# Side-chain swaps in a minibinder against a Phytoplasma nucleoid-associated protein

The surface that the binder covered on this Phytoplasma nucleoid-associated protein was largely helical. It comprised a stripe of hydrophobic side chains along the target's N-terminal helix, a short loop from the middle of the chain, and a helical stretch near the C-terminus.

Target sequence: MDTQSNILEKLRKMQETIENVQKQLELQEFIGKAGDVVIVLQGTKQVIDVIIEKNNDIAHLQESILLAFNIALKKLEKASKEIMSQVSGDLSQL

The binder, 63 residues long, met this surface with its first two helices and an adjoining loop.

Starting design: SSREKERELLKELFEEFIEAAGDNEERKAAIIKAANTARSFFSFYGYDDEAQVAQNAIEELLS

The two are predicted to dock like this:
Amino acid sequence: MDTQSNILEKLRKMQETIENVQKQLELQEFIGKAGDVVIVLQGTKQVIDVIIEKNNDIAHLQESILLAFNIALKKLEKASKEIMSQVSGDLSQL
Amino acid sequence: SSREKERELLKELFEEFIEAAGDNEERKAAIIKAANTARSFFSFYGYDDEAQVAQNAIEELLS
């Protein structure tokens, strides 16, 4: 059994693991809703949509935007943590 | 704390890779490519300690 061949296979599997989880996260969208505001984030941390159905008092609208963003960000953070746990688990098997 | 195990796992993996590569330039280049992928991923998602482990491995191979 060649130790160098085993390590190169581990290296390939590590890179494959990271690439696969990047794809999984990039495909996900995270939606935050507050008041009449909907914010859509992508796993790349890009804001891809902002939807406002009513134009009420500006202070109320500002608060709804903040809440909607934070809801979406919390969902993204949760998904990121789950993905990192998966990466750690997969890498520990090498 | 809770991420110490993940950092140590990566450090041990890269130490194994570097030792196995020896003076083989093709294997060293493959490790650098994989380490760059890992560093970029960890840095982008805010896992700076893990990114630093990958960066340290790159620097060792280039020294």

Each candidate carried one swap made in the best design so far and was compared with that design. All structures and binding effects described here were computed, not measured.

## 1. Leu9→Trp

The swap Leu9→Trp, in the binder's first helix, underperformed the starting design in silico. Tryptophan lay against target Leu91 and Ser92, as leucine had, while binder Tyr45 lost its hydrogen bond to the backbone of target Gly43. The bulky ring found no new partner and may have shifted the binder's seating.

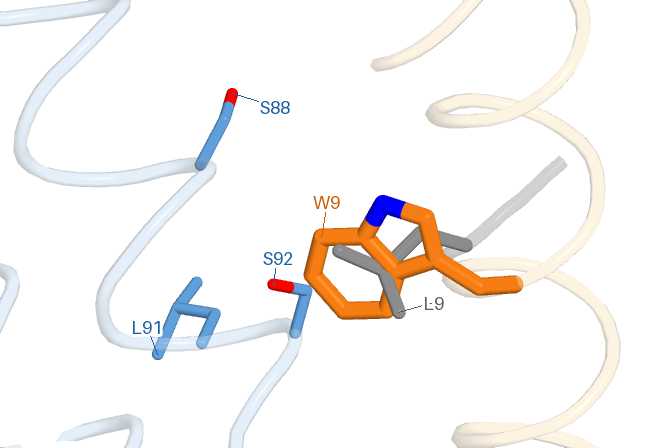
Binder Leu9→Trp, with the old side chain in gray, the new one in orange, and target Ser88, Leu91 and Ser92 in blue. Here and below, any dashes link polar atoms that lie close in one sampled model; a bond that most other predictions lack is treated as absent in the text.

## 2. Ala38→Ile

In the binder's second helix, Ala38→Ile was predicted to be damaging. Alanine had only grazed target Ile18, whereas isoleucine rested on both Met14 and Ile18, and binder Tyr45 gained contact with target Met84. These added hydrophobic contacts did not explain the result.

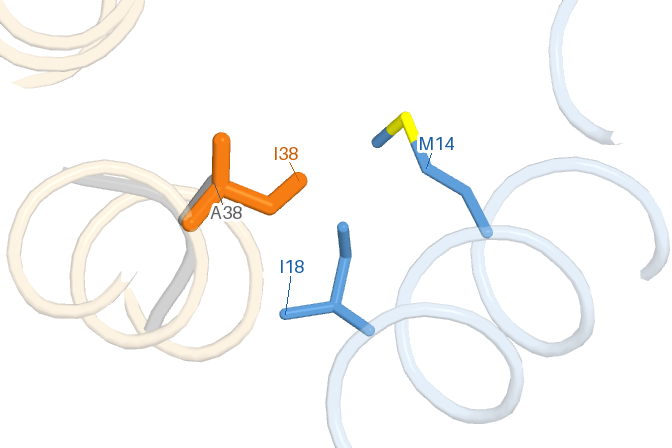
Binder Ala38→Ile beside target Met14 and Ile18.

## 3. Leu9→Phe

The predicted effect of binder Leu9→Phe was negative. Phenylalanine kept leucine's contacts with target Leu91 and Ser92 and added none. Together with the tryptophan result, this suggested that the site suited a branched aliphatic side chain better than an aromatic ring.

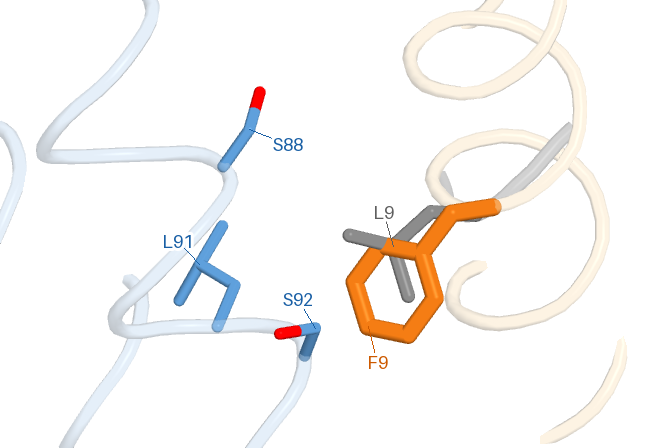
Binder Leu9→Phe with target Ser88, Leu91 and Ser92.

## 4. Ala34→Val

The candidate with Ala34→Val, in the binder's second helix, outperformed the start in silico and became the best design so far. Alanine had touched target Leu11 and Gln15; valine touched Leu11 and Met14. Its modest extra bulk probably fitted the target's hydrophobic stripe more snugly.

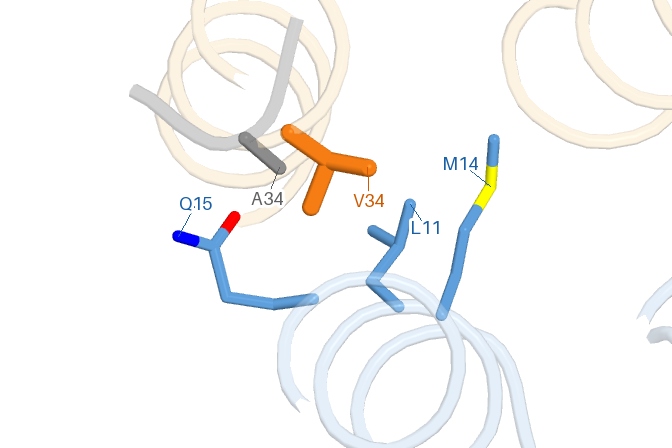
Binder Ala34→Val near target Leu11, Met14 and Gln15.

## 5. Phe17→Ile

Made in the first helix of the Val34 design, Phe17→Ile was predicted to be severely damaging. The phenyl ring had spanned target Ile7, Lys10, Leu11 and Met14, but isoleucine reached only Leu11. Binder Leu9 also parted from target Leu91. The shorter side chain apparently could not bridge neighboring turns of the target helix as the ring had.

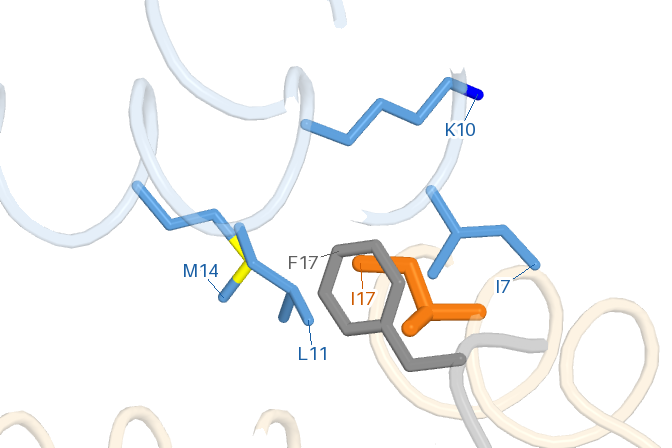
Binder Phe17→Ile with target Ile7, Lys10, Leu11 and Met14.

## 6. Ile31→Val

Ile31→Val, in the binder's second helix, was predicted to be tolerated, with no clear gain or loss. Valine, one carbon smaller, preserved the hydrophobic contact with target Leu11, which may explain why so little changed. Isoleucine was retained.

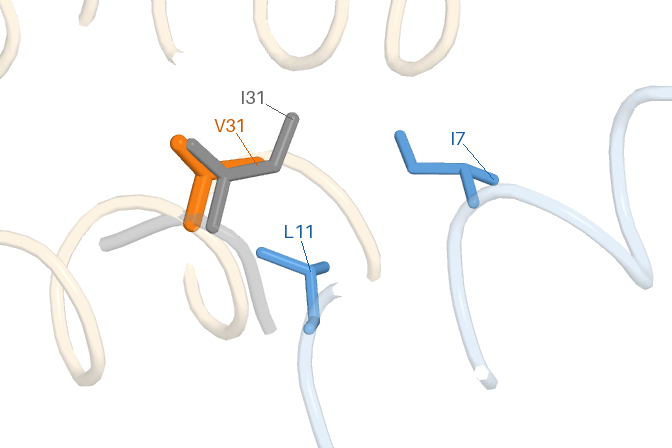
Binder Ile31→Val beside target Ile7 and Leu11.

## 7. Val34→Tyr

With binder Val34→Tyr, the candidate underperformed in silico, so valine stayed. Tyrosine left target Leu11, kept Met14, reached Ile18 and made a backbone hydrogen bond with Gln15.

Elsewhere, binder Glu6 and Glu26 gained contacts with target Ser85 and Leu8, respectively, while binder Leu9, Phe14 and Ala20 lost theirs with target Leu91, Met14 and Ile7. Accommodating the large ring seemed to cost hydrophobic packing along the binder's first helix.

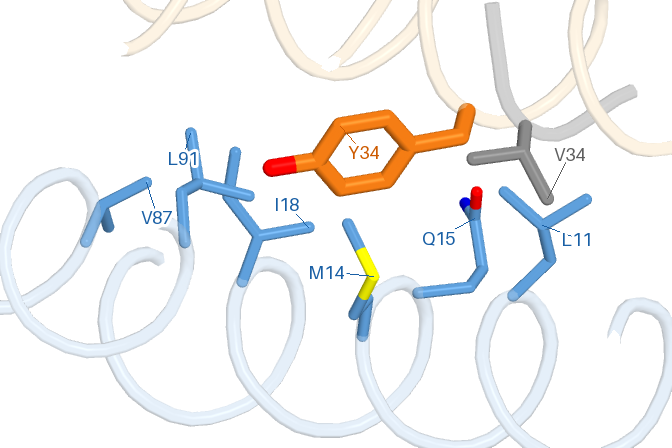
Binder Val34→Tyr among target Leu11, Met14, Gln15, Ile18, Val87 and Leu91.

## 8. Glu6→Phe

Glu6→Phe, early in the binder's first helix, was predicted to be advantageous and was carried forward alongside Val34. Glutamate had made only glancing contact with target Ser88, whereas phenylalanine settled against Val87 and Ser88. A nonpolar ring was plausibly a better cover for the target's valine than a charged carboxylate.

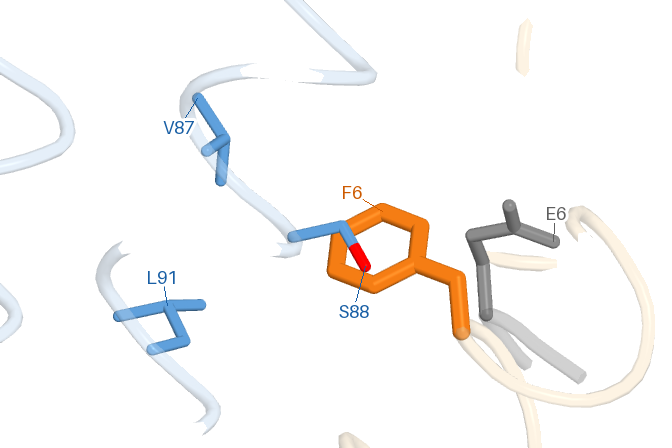
Binder Glu6→Phe with target Val87, Ser88 and Leu91.

## 9. Phe17→Thr

Against the best design so far, now carrying Phe6 and Val34, binder Phe17→Thr had a negative predicted effect. Threonine held on to target Ile7 and Leu11 but lost Lys10 and Met14. Binder Leu13 picked up contact with target Met14, apparently too little to make up for the missing ring.

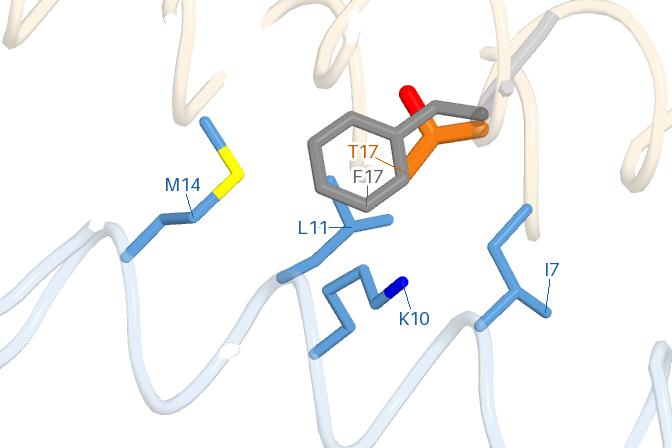
Binder Phe17→Thr near target Ile7, Lys10, Leu11 and Met14.

## 10. Leu9→Asn

Binder Leu9→Asn underperformed in silico. Asparagine traded leucine's packing against target Leu91 and Ser92 for a hydrogen bond to Ser92. Binder Phe6 exchanged target Val87 for Leu91, binder Phe41 reached target Val87, and binder Tyr45 lost its bond to the target's Gly43 backbone. The new polar contact probably did not repay the loss of leucine's hydrophobic fit.

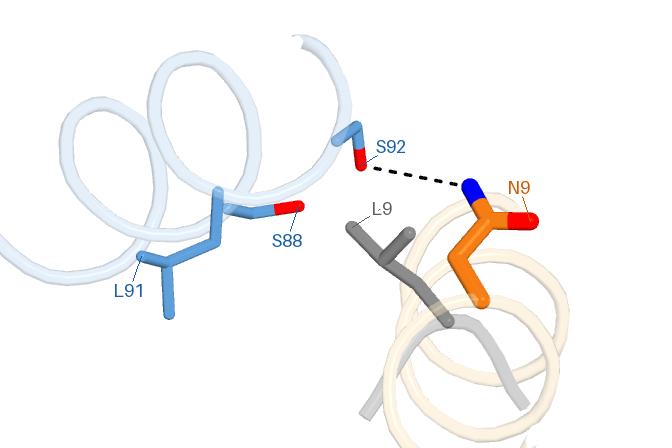
Binder Leu9→Asn beside target Ser88, Leu91 and Ser92.

## 11. Tyr47→Leu

In the loop after the binder's second helix, Tyr47→Leu was predicted to be damaging. Both side chains touched target Met84, but after the swap binder Phe42 lost contact with that methionine and binder Tyr45 gained it. Tyrosine may have helped to arrange the aromatic cluster there, though the contacts left the cause unclear.

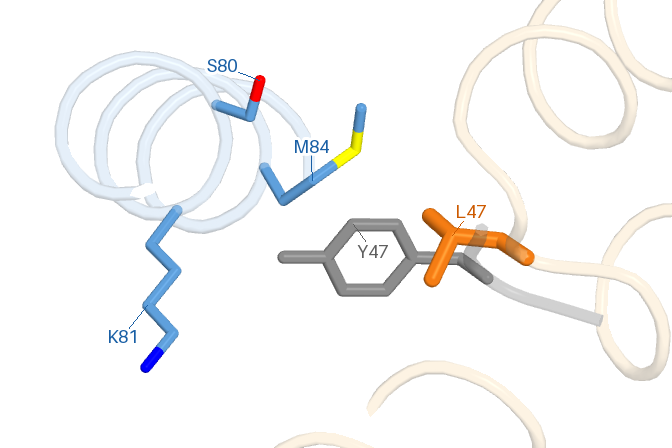
Binder Tyr47→Leu with target Ser80, Lys81 and Met84.

## 12. Phe17→Met

For binder Phe17→Met, the predicted effect was negative. Methionine reached target Ile7 and Leu11 but gave up Lys10 and Met14. Since it is both long and nonpolar, the result suggested that the ring's broad, flat shape mattered beyond hydrophobicity alone.

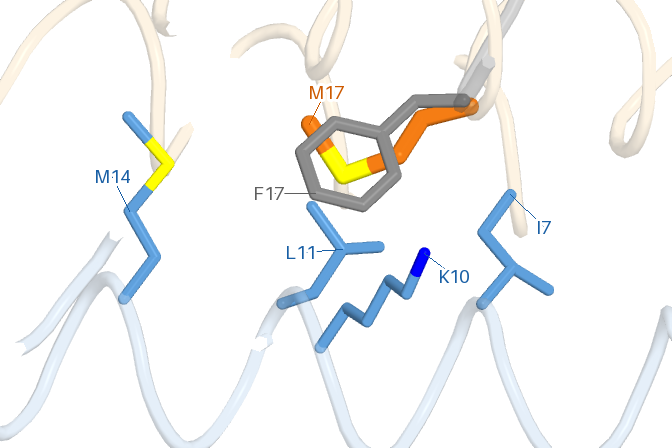
Binder Phe17→Met alongside target Ile7, Lys10, Leu11 and Met14.

## 13. Ala29→Glu

Ala29→Glu, in the binder's second helix, was roughly neutral in silico and was not carried forward. Neither residue made lasting contact with the target, so the added charge presumably faced solvent.

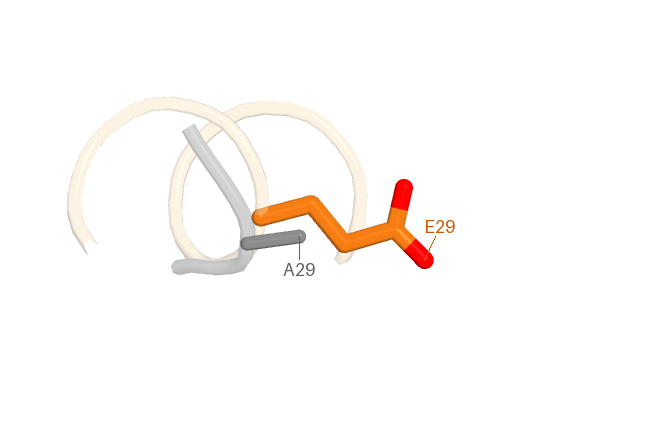
Binder Ala29→Glu, with no target residue near enough to be drawn.

## 14. Ala20→Gly

The swap Ala20→Gly, in the binder's first helix, was predicted to be tolerated, leaving the candidate about level with the best design so far. Alanine's contact with target Ile7 gave way to a backbone hydrogen bond with target Gln4, and the changes may have offset each other. Alanine was kept.

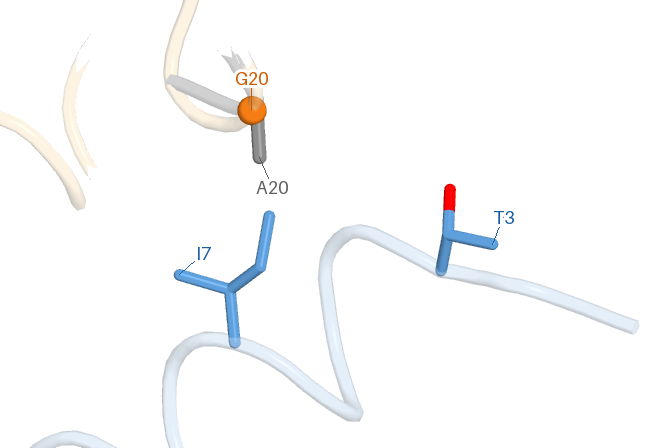
Binder Ala20→Gly near target Thr3 and Ile7.

## 15. Phe41→Asn

The candidate carrying Phe41→Asn, in the binder's second helix, underperformed in silico. Phenylalanine had linked target Ile18, Val21 and Gln22 with Met84 in the target's C-terminal stretch; asparagine touched only Ile18. Binder Phe6 and Tyr45 gained contact with target Met84, but Tyr45 lost its hydrogen bond to target Gly43. The small amide probably left this mostly nonpolar site underfilled.

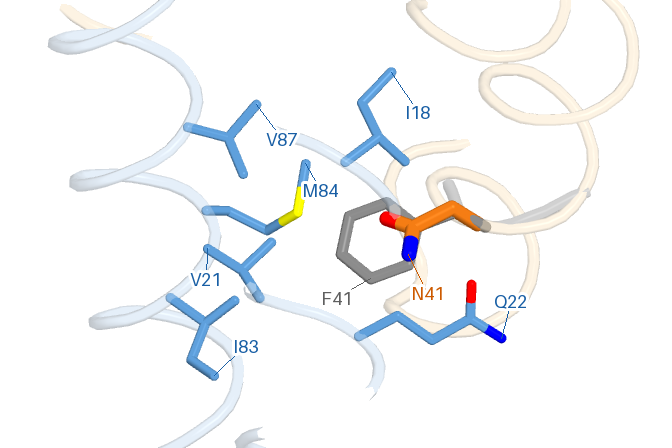
Binder Phe41→Asn among target Ile18, Val21, Gln22, Ile83, Met84 and Val87.

## 16. Ile31→Lys

The predicted effect of binder Ile31→Lys was strongly negative. Isoleucine had nestled against target Ile7 and Leu11. The lysine candidate could not be placed reliably on the target, so its contacts were unknown. A likely cause was the cost of burying a charge on a hydrophobic patch that had accepted both isoleucine and valine.

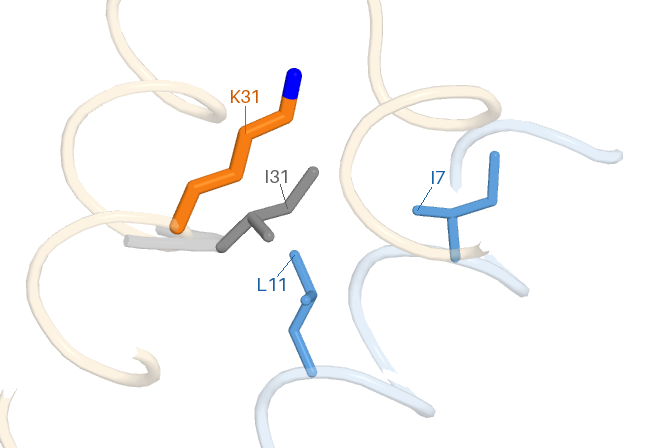
Binder Ile31→Lys with target Ile7 and Leu11.

## The resulting design

The best design overall was candidate 8, which combined Glu6→Phe with Ala34→Val. It outperformed the start in silico by a wide margin, and its interface was predicted with confidence.

Final sequence: SSREKFRELLKELFEEFIEAAGDNEERKAAIIKVANTARSFFSFYGYDDEAQVAQNAIEELLS

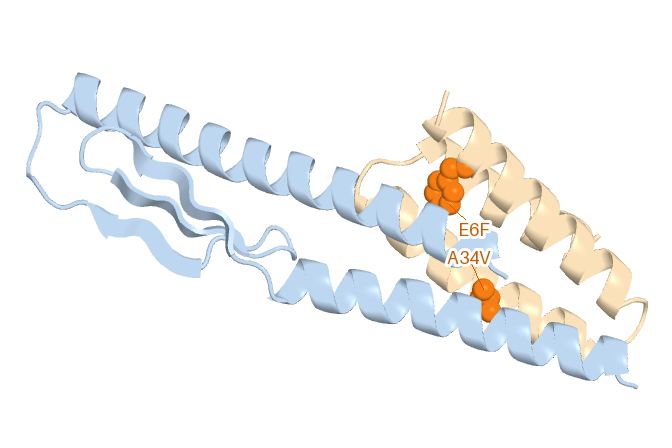
The whole final complex, with the target in pale blue, the binder in pale orange, and the changed binder side chains, Phe6 and Val34, as orange spheres.

## What this target wants from a binder

The predictions favored well-fitted hydrophobic side chains along the target's N-terminal helix. On the binder, this meant the broad rings of Phe17, over target Ile7, Lys10, Leu11 and Met14, and of Phe41, between target Ile18, Val21 and Met84. Beside target Leu11, they favored isoleucine or valine at binder position 31 and the compact valine at position 34.

Against the target's C-terminal stretch, the preferred binder residues were phenylalanine at position 6, leucine at 9 and tyrosine at 47. The modelled interface also held polar links whose worth no swap tested directly: a salt bridge from binder Glu16 to target Lys10, a hydrogen bond from binder Thr37 to target Gln15, and backbone-mediated hydrogen bonds from binder Phe44 and Tyr45 to target Lys45 and Gly43.

The predictions disfavored replacing the binder's rings at positions 17, 41 and 47 with smaller side chains, placing a charge at 31 or a polar amide at 9, and introducing bulky residues at 9, 34 or 38, even where the extra bulk brought new contacts.